Antibody variants against the signal recognition particle 9 kDa protein

The target is the signal recognition particle 9 kDa protein from Nyssorhynchus: MVFVKSWEDFEIAAENMYMANPCQCRFTMKYTHARGAVVLKLTDNSKCVQYKTEVLSELKRIEKFSGNLIQMMASRE

The starting antibody Fv, numbered sequentially along each chain, is: VH: EVQLVQSGAEVKKPGSSVKVSCKASGGTFNSYSYSWVRQAPGQGLEWMGVIYPKYGITNYAQKFQGRVTITADESTSTAYMELSSLRSEDTAVYYCARTYRGPLSLSLVYWGQGTLVTVSS VL: NFMLTQPHSVSESPGKTVTISCTRSSGSIRNSYVQWYQQRPGSAPTTVIYEDDERPSGVPDRFSGSIDSSSNSASLTISGLKTEDEADYYCQSFDPSRGRAVFGGGTKLTVL

Predicted starting complex, target first:
């Protein structure tokens, strides 16, 4: 289980995990509303990458990434 | 600093093929995706396709499906676009473009200088 | 599958402000990032805005990008117009369902 230091590193690692094994990847996003934190996780059967942020200005790019990834996963069906 | 340097201009006859190269520097070649975009004289920008070099995955615009082949060589950090069965309508400037930071978003931020391909008899 | 529609041409005087629109035909403009490119005659496109509203290094802050959900459009705003800003401008976005880039038709900016 790996927490990356930056959003840019998470985006690259997560996109590469998806490209390597699109059918096995599972994406989760967890809000901790009381603390104002978001944790993103992408995992396959062997690897896991996570990013955590409390920075509100990052929410826009996180929501766009999440929406794009979910849409790509759905369109493979 | 990211640079995309393309091969020189080409003059081709109808029915032949052309292969344009795009050498990338500034970053890890396989961390990004590379798109090819063309522009006919006086016209707008037209996306042709993309390669994700790490896995060799390609996706082509329907208009070019069957005529375009996009490849990549990690050892030389070079992407290639080959267009076959050339017609006069294929006369255009061909650009390569790289994504900003990840392979999937197609936020095409970095552009090559362009390669003029002229198709005439 | 969506299109991006731009005005064919816009013009404005030096020192003034111009806004170039980019309207998405289906689905929300917010679904994917929008880029803006400047293309001077005989030159390759160069990026003036990426990820809706970010400027690459070297692009003056008089260039700005914005998104308007109510009109389902992106806008490029250029304040303090200079004659060197005369160029073609393209918007571009991403269609994740088809894995492809979508370009607007382009806008010719004339600075009079």
């Amino acid at each position: 289980m790996v927490f990356v230091k930056s959003w840019e590193d998470f985006e690259i690692a997560a996109e590469n995990m998806y490209m390597a094994n699109p059918c096995q990847c599972r994406f989760t996003m967890k809000y901790t509303h009381a603390r104002g934190a978001v944790v993103l996780k992408l995992t396959d059967n062997s690897k896991c990458v996570q990013y955590k942020t409390e920075v509100l200005s990052e929410l826009k790019r996180i929501e766009k990434f999440s929406g794009n990834l979910i849409q790509m996963m759905a369109s493979r069906e | 600093e990211v640079q995309l340097v393309q091969s020189g201009a080409e003059v081709k006859k109808p029915g032949s093929s052309v292969k344009v190269s795009c050498k990338a520097s500034g970053g890890t070649f396989n961390s990004y995706s590379y798109s090819w975009v063309r522009q006919a004289p006086g016209q707008g920008l037209e996306w042709m396709g993309v390669i994700y070099p790490k896995y060799g995955i390609t996706n082509y615009a329907q208009k070019f499906q069957g005529r375009v082949t996009i490849t990549a060589d990690e050892s030389t950090s070079t992407a290639y676009m080959e267009l076959s069965s050339l017609r006069s309508e294929d006369t255009a400037v061909y650009y390569c473009a790289r994504t900003y930071r990840g392979p999937l978003s197609l936020s095409l931020v970095y552009w090559g200088q362009g390669t003029l391909v002229t198709v005439s008899s | 599958n969506f299109m991006l529609t731009q005005p064919h041409s816009v013009s404005e005087s030096p020192g003034k402000t111009v806004t170039i629109s980019c309207t998405r035909s289906s689905g929300s403009i917010r679904n994917s990032y929008v880029q803006w490119y400047q293309q001077r005659p005989g030159s390759a496109p160069t990026t003036v805005i990426y990820e809706d509203d970010e400027r690459p290094s070297g692009v003056p802050d008089r260039f700005s990008g914005s998104i308007d959900s109510s009109s389902n459009s992106a806008s490029l705003t250029i304040s303090g117009l200079k004659t060197e800003d005369e160029a073609d401008y393209y918007c571009q976005s991403f269609d994740p369902s088809r894995g492809r880039a979508v370009f607007g038709g382009g806008t010719k900016l004339t600075v009079l």

All structures and outcomes here come from computational prediction, not from an assay.

Does L to Y at position 104 of VH, in CDR-H3, improve affinity for the target? No, predicted affinity drops sharply. VH L104 rests against target E15, M19 and M72 and makes a backbone hydrogen bond to E15. The tyrosine variant cannot be placed reliably, perhaps because the ring fits poorly. The starting design remains the current lead.

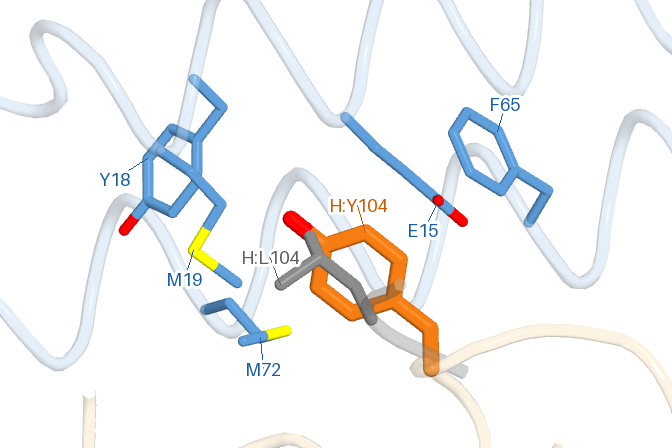
VH position 104 is shown with the old L in gray, the new Y in orange, and target E15, Y18, M19, F65 and M72 in blue. Each close-up shows one of several predicted models, with close polar atoms joined by dashes; the text follows the consensus of the predictions, so the two can differ.

Should G to R at position 99 of VL, in CDR-L3, be avoided? No, it boosts predicted binding. Glycine has no lasting contact, whereas arginine hydrogen-bonds to target Y18 and lies against M72. Its long stem and polar tip probably suit this mixed surface. The substitution joins the current lead.

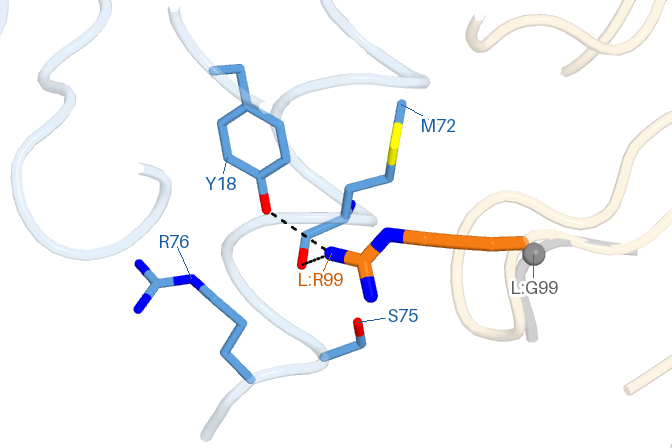
G to R at VL position 99 is shown with target Y18, M72, S75 and R76.

What does P to G at position 103 of VH, in CDR-H3, do to the interaction? Nothing notable; the modelled interaction holds. Proline's packing against target E15 and M19 gives way to a backbone hydrogen bond to E15, while VH Y55 bonds to the backbone of target N16. These changes may cancel, and proline stays.

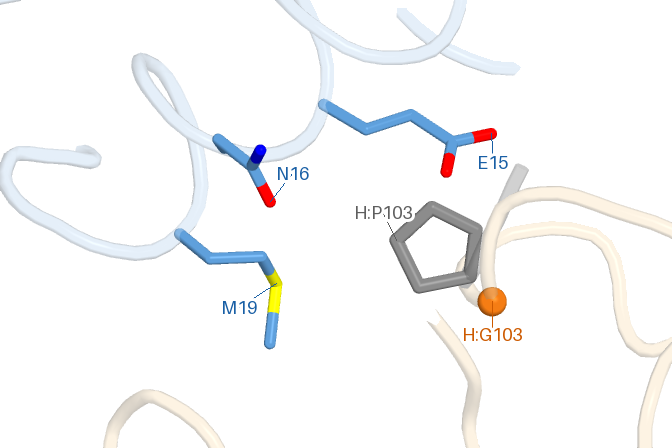
P to G at VH position 103 is shown with target E15, N16 and M19.

How should I to K at position 57 of VH, in CDR-H2, rank against the current lead? Above it in predicted binding, so lysine is carried forward. Isoleucine presses on target M19, while lysine only grazes M19 and P22. The benefit may be indirect: although some other contacts lapse, VH Y55 gains hydrogen bonds to target N16, and VH R101 meets target I12 and no longer sits near the like-charged R61.

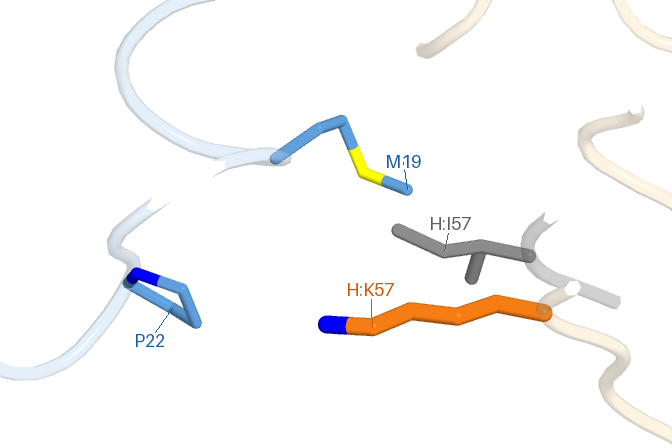
I to K at VH position 57 is shown with target M19 and P22.

Will L to Y at position 104 of VH let this updated lead engage the target more strongly? No, far less strongly in the prediction. Tyrosine still meets target E15, M19 and M72 but loses the backbone hydrogen bond, and VH R101 switches its salt bridge from target E11 to E8. The larger side chain seems to displace the loop, and leucine stays.

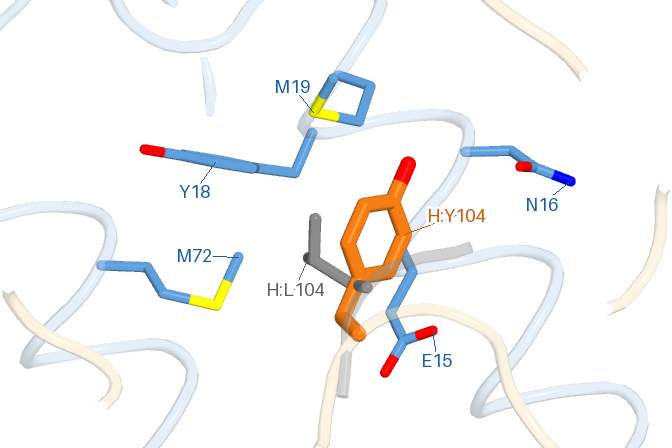
L to Y at VH position 104 is shown with target E15, N16, Y18, M19 and M72.

Does L to D at position 104 of VH improve affinity? No, predicted affinity falls steeply, and no dependable binding arrangement emerges. Aspartate would put a negative charge beside target E15 and remove leucine's nonpolar contact with M19 and M72, both plausible costs. The current lead is unchanged.

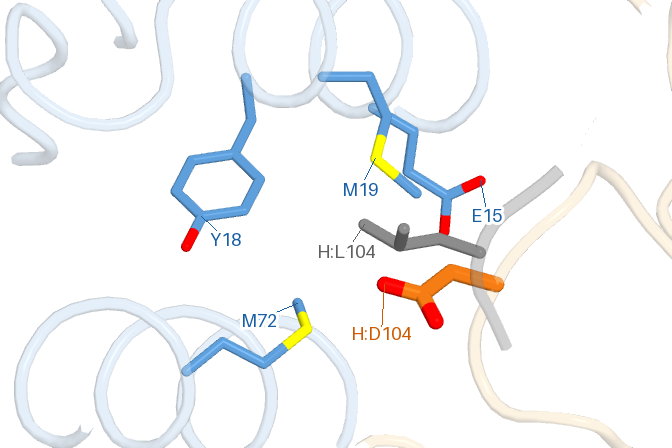
L to D at VH position 104 is shown with target E15, Y18, M19 and M72.

Should K to Y at position 54 of VH, in CDR-H2, be avoided? Yes, computed binding drops, so lysine stays. Either residue merely brushes target N16, which explains little. The cost may lie elsewhere, as VH Y55 loses a hydrogen bond to target N16, and VH R101 leaves target I12 and again lies near R61.

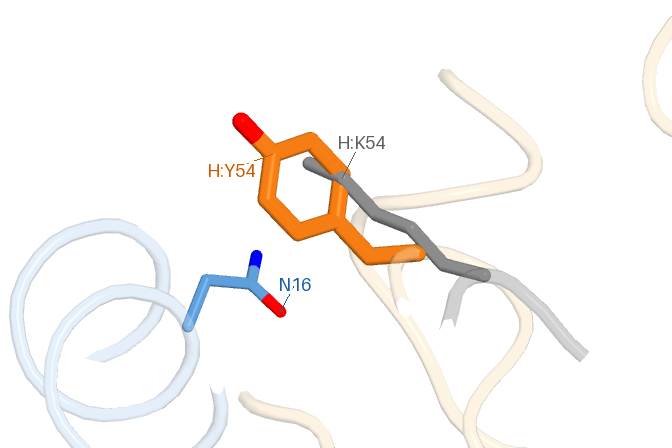
K to Y at VH position 54 is shown with target N16.

What does S to D at position 32 of VL, in CDR-L1, do to the interaction? It loosens the predicted interaction, and serine is retained. Both residues hydrogen-bond to target N68, so the contacts leave the drop unexplained. One possibility is that partly shielding a charged group from water costs more than it returns.

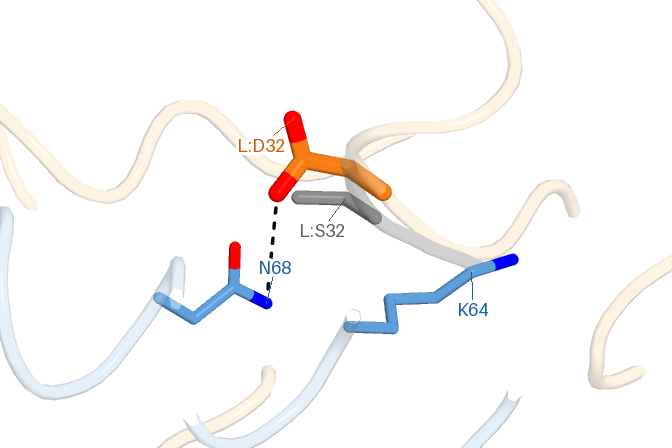
S to D at VL position 32 is shown with target K64 and N68.

Where does L to F at position 104 of VH rank against the current lead? Below it in modelled binding, so this step is set aside. Phenylalanine keeps the backbone hydrogen bond to target E15 and the contacts with E15 and M72. It also reaches Y18, F65 and L69, but loses M19. Leucine's shape apparently matters more than touching additional residues.

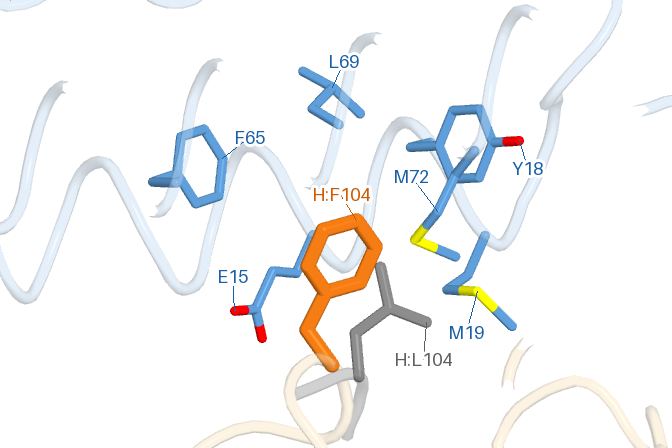
L to F at VH position 104 is shown with target E15, Y18, M19, F65, L69 and M72.

Will S to Q at position 32 of VL let the binder engage more strongly? No, it is expected to bind about as strongly. Glutamine keeps the hydrogen bond to target N68 and adds one to Q71, but VH Y55 loses its bonds to target N16, possibly offsetting the gain. Serine stays.

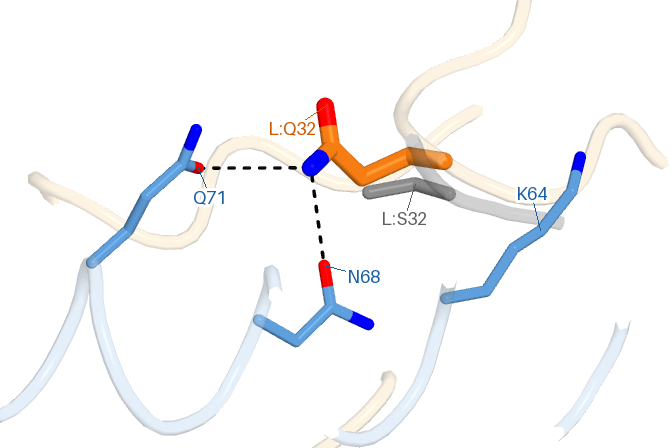
S to Q at VL position 32 is shown with target K64, N68 and Q71.

Does S to L at position 105 of VH, in CDR-H3, improve affinity? Yes, predicted affinity improves. Serine hardly reaches target E15, whereas leucine settles against F65, and neighbouring VH L104 gains contact with target Y18. Covering an aromatic ring with a nonpolar side chain is the likely benefit. This variant becomes the current lead.

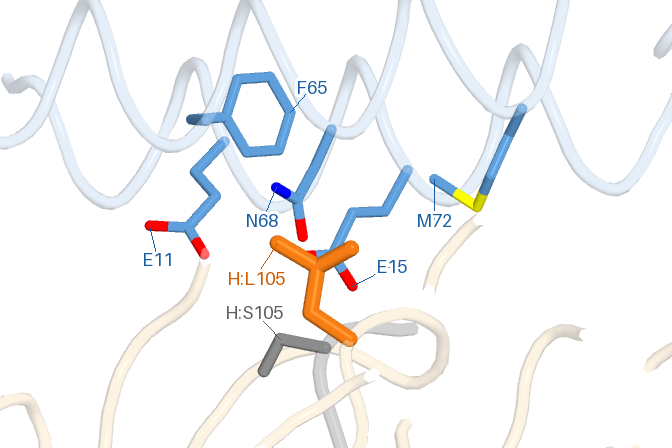
S to L at VH position 105 is shown with target E11, E15, F65, N68 and M72.

Should N to W at position 31 of VL, in CDR-L1, be avoided? Not necessarily; it is predicted to be neutral. Tryptophan preserves the backbone hydrogen bond to target N68 and adds contact with E63 and G67. That patch may offer a large ring little nonpolar surface to bury. Asparagine is retained.

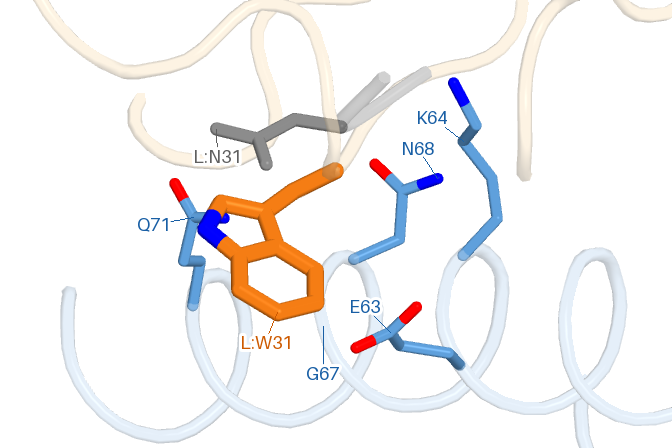
N to W at VL position 31 is shown with target E63, K64, G67, N68 and Q71.

What does L to D at position 104 of VH do with VH L105 now beside it? It greatly loosens the modelled interaction. The backbone hydrogen bond to target E15 survives, but packing against E15, Y18, M19 and M72 disappears, and the aspartate sits near E15's negative charge. Lost packing and repulsion probably both contribute. Leucine stays.

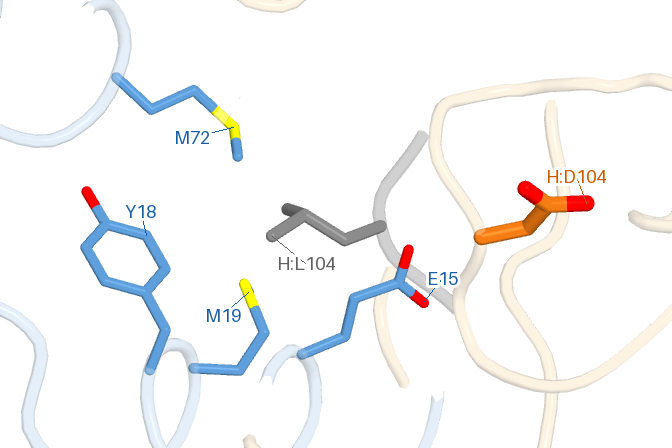
L to D at VH position 104 is shown with target E15, Y18, M19 and M72.

How should N to Y at position 31 of VL rank against the current lead? Level with it in predicted binding, so the substitution is not kept. Tyrosine lies against target G67. VL positions 31 and 32 lose their hydrogen bonds to target N68, while VL I29 and S32 gain backbone bonds to target K64, apparently an even trade.

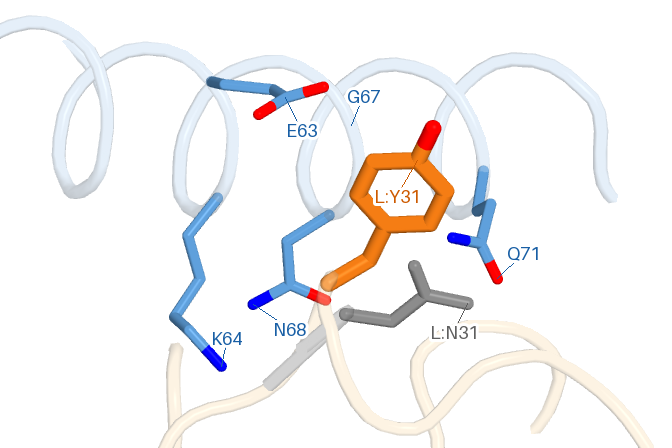
N to Y at VL position 31 is shown with target E63, K64, G67, N68 and Q71.

Will L to N at position 105 of VH let the binder engage more strongly? No, less strongly by prediction, and leucine remains. Asparagine gives up target F65 and only skims E11 and E15, while VH R101 loses contact with target E8. Like the comparison with serine, this suggests the site prefers a nonpolar side chain.

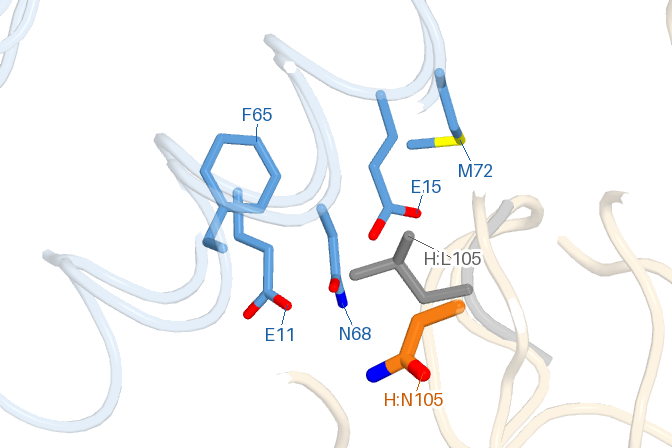
L to N at VH position 105 is shown with target E11, E15, F65, N68 and M72.

The best design overall combines G to R at VL position 99, I to K at VH position 57 and S to L at VH position 105. It ranks far above the start in predicted binding, with moderate confidence in the modelled interface.

Its sequence is: VH: EVQLVQSGAEVKKPGSSVKVSCKASGGTFNSYSYSWVRQAPGQGLEWMGVIYPKYGKTNYAQKFQGRVTITADESTSTAYMELSSLRSEDTAVYYCARTYRGPLLLSLVYWGQGTLVTVSS VL: NFMLTQPHSVSESPGKTVTISCTRSSGSIRNSYVQWYQQRPGSAPTTVIYEDDERPSGVPDRFSGSIDSSSNSASLTISGLKTEDEADYYCQSFDPSRRRAVFGGGTKLTVL

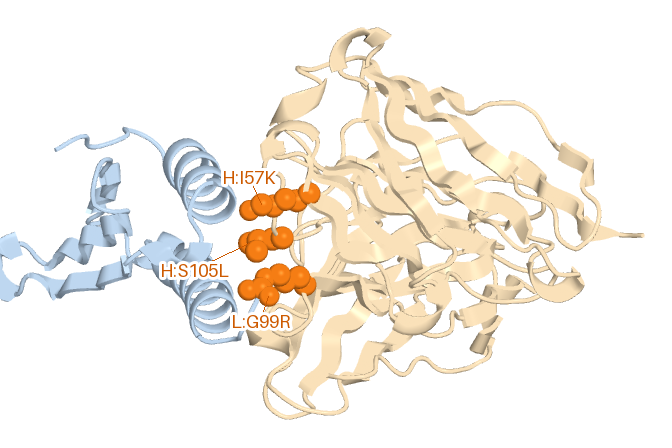
The whole final complex shows the target in pale blue and the binder in pale orange, with VH K57, VH L105 and VL R99 as orange spheres.

For this target, the predictions favor medium-sized nonpolar side chains at the heart of CDR-H3: VH L104 against target E15, Y18, M19 and M72, and VH L105 against target F65. They also favor a long hydrogen-bond donor at VL position 99, where arginine reaches target Y18 and M72, and lysine over isoleucine at VH position 57, which bonds to the backbone of target M19 in the final model.

Around these, VH Y52 and Y55 cover target M19, with Y55 also bonding to target N16. VH R101 forms a salt bridge with target E11, as VL D52 does with target K64, though no step tests these four binder residues directly. VL position 31 tolerates aromatic rings, VL position 32 accepts glutamine and VH position 103 accepts glycine, all without predicted gain. The predictions argue against aspartate or aromatic rings at VH position 104, small polar residues at VH position 105, tyrosine at VH position 54 and aspartate at VL position 32.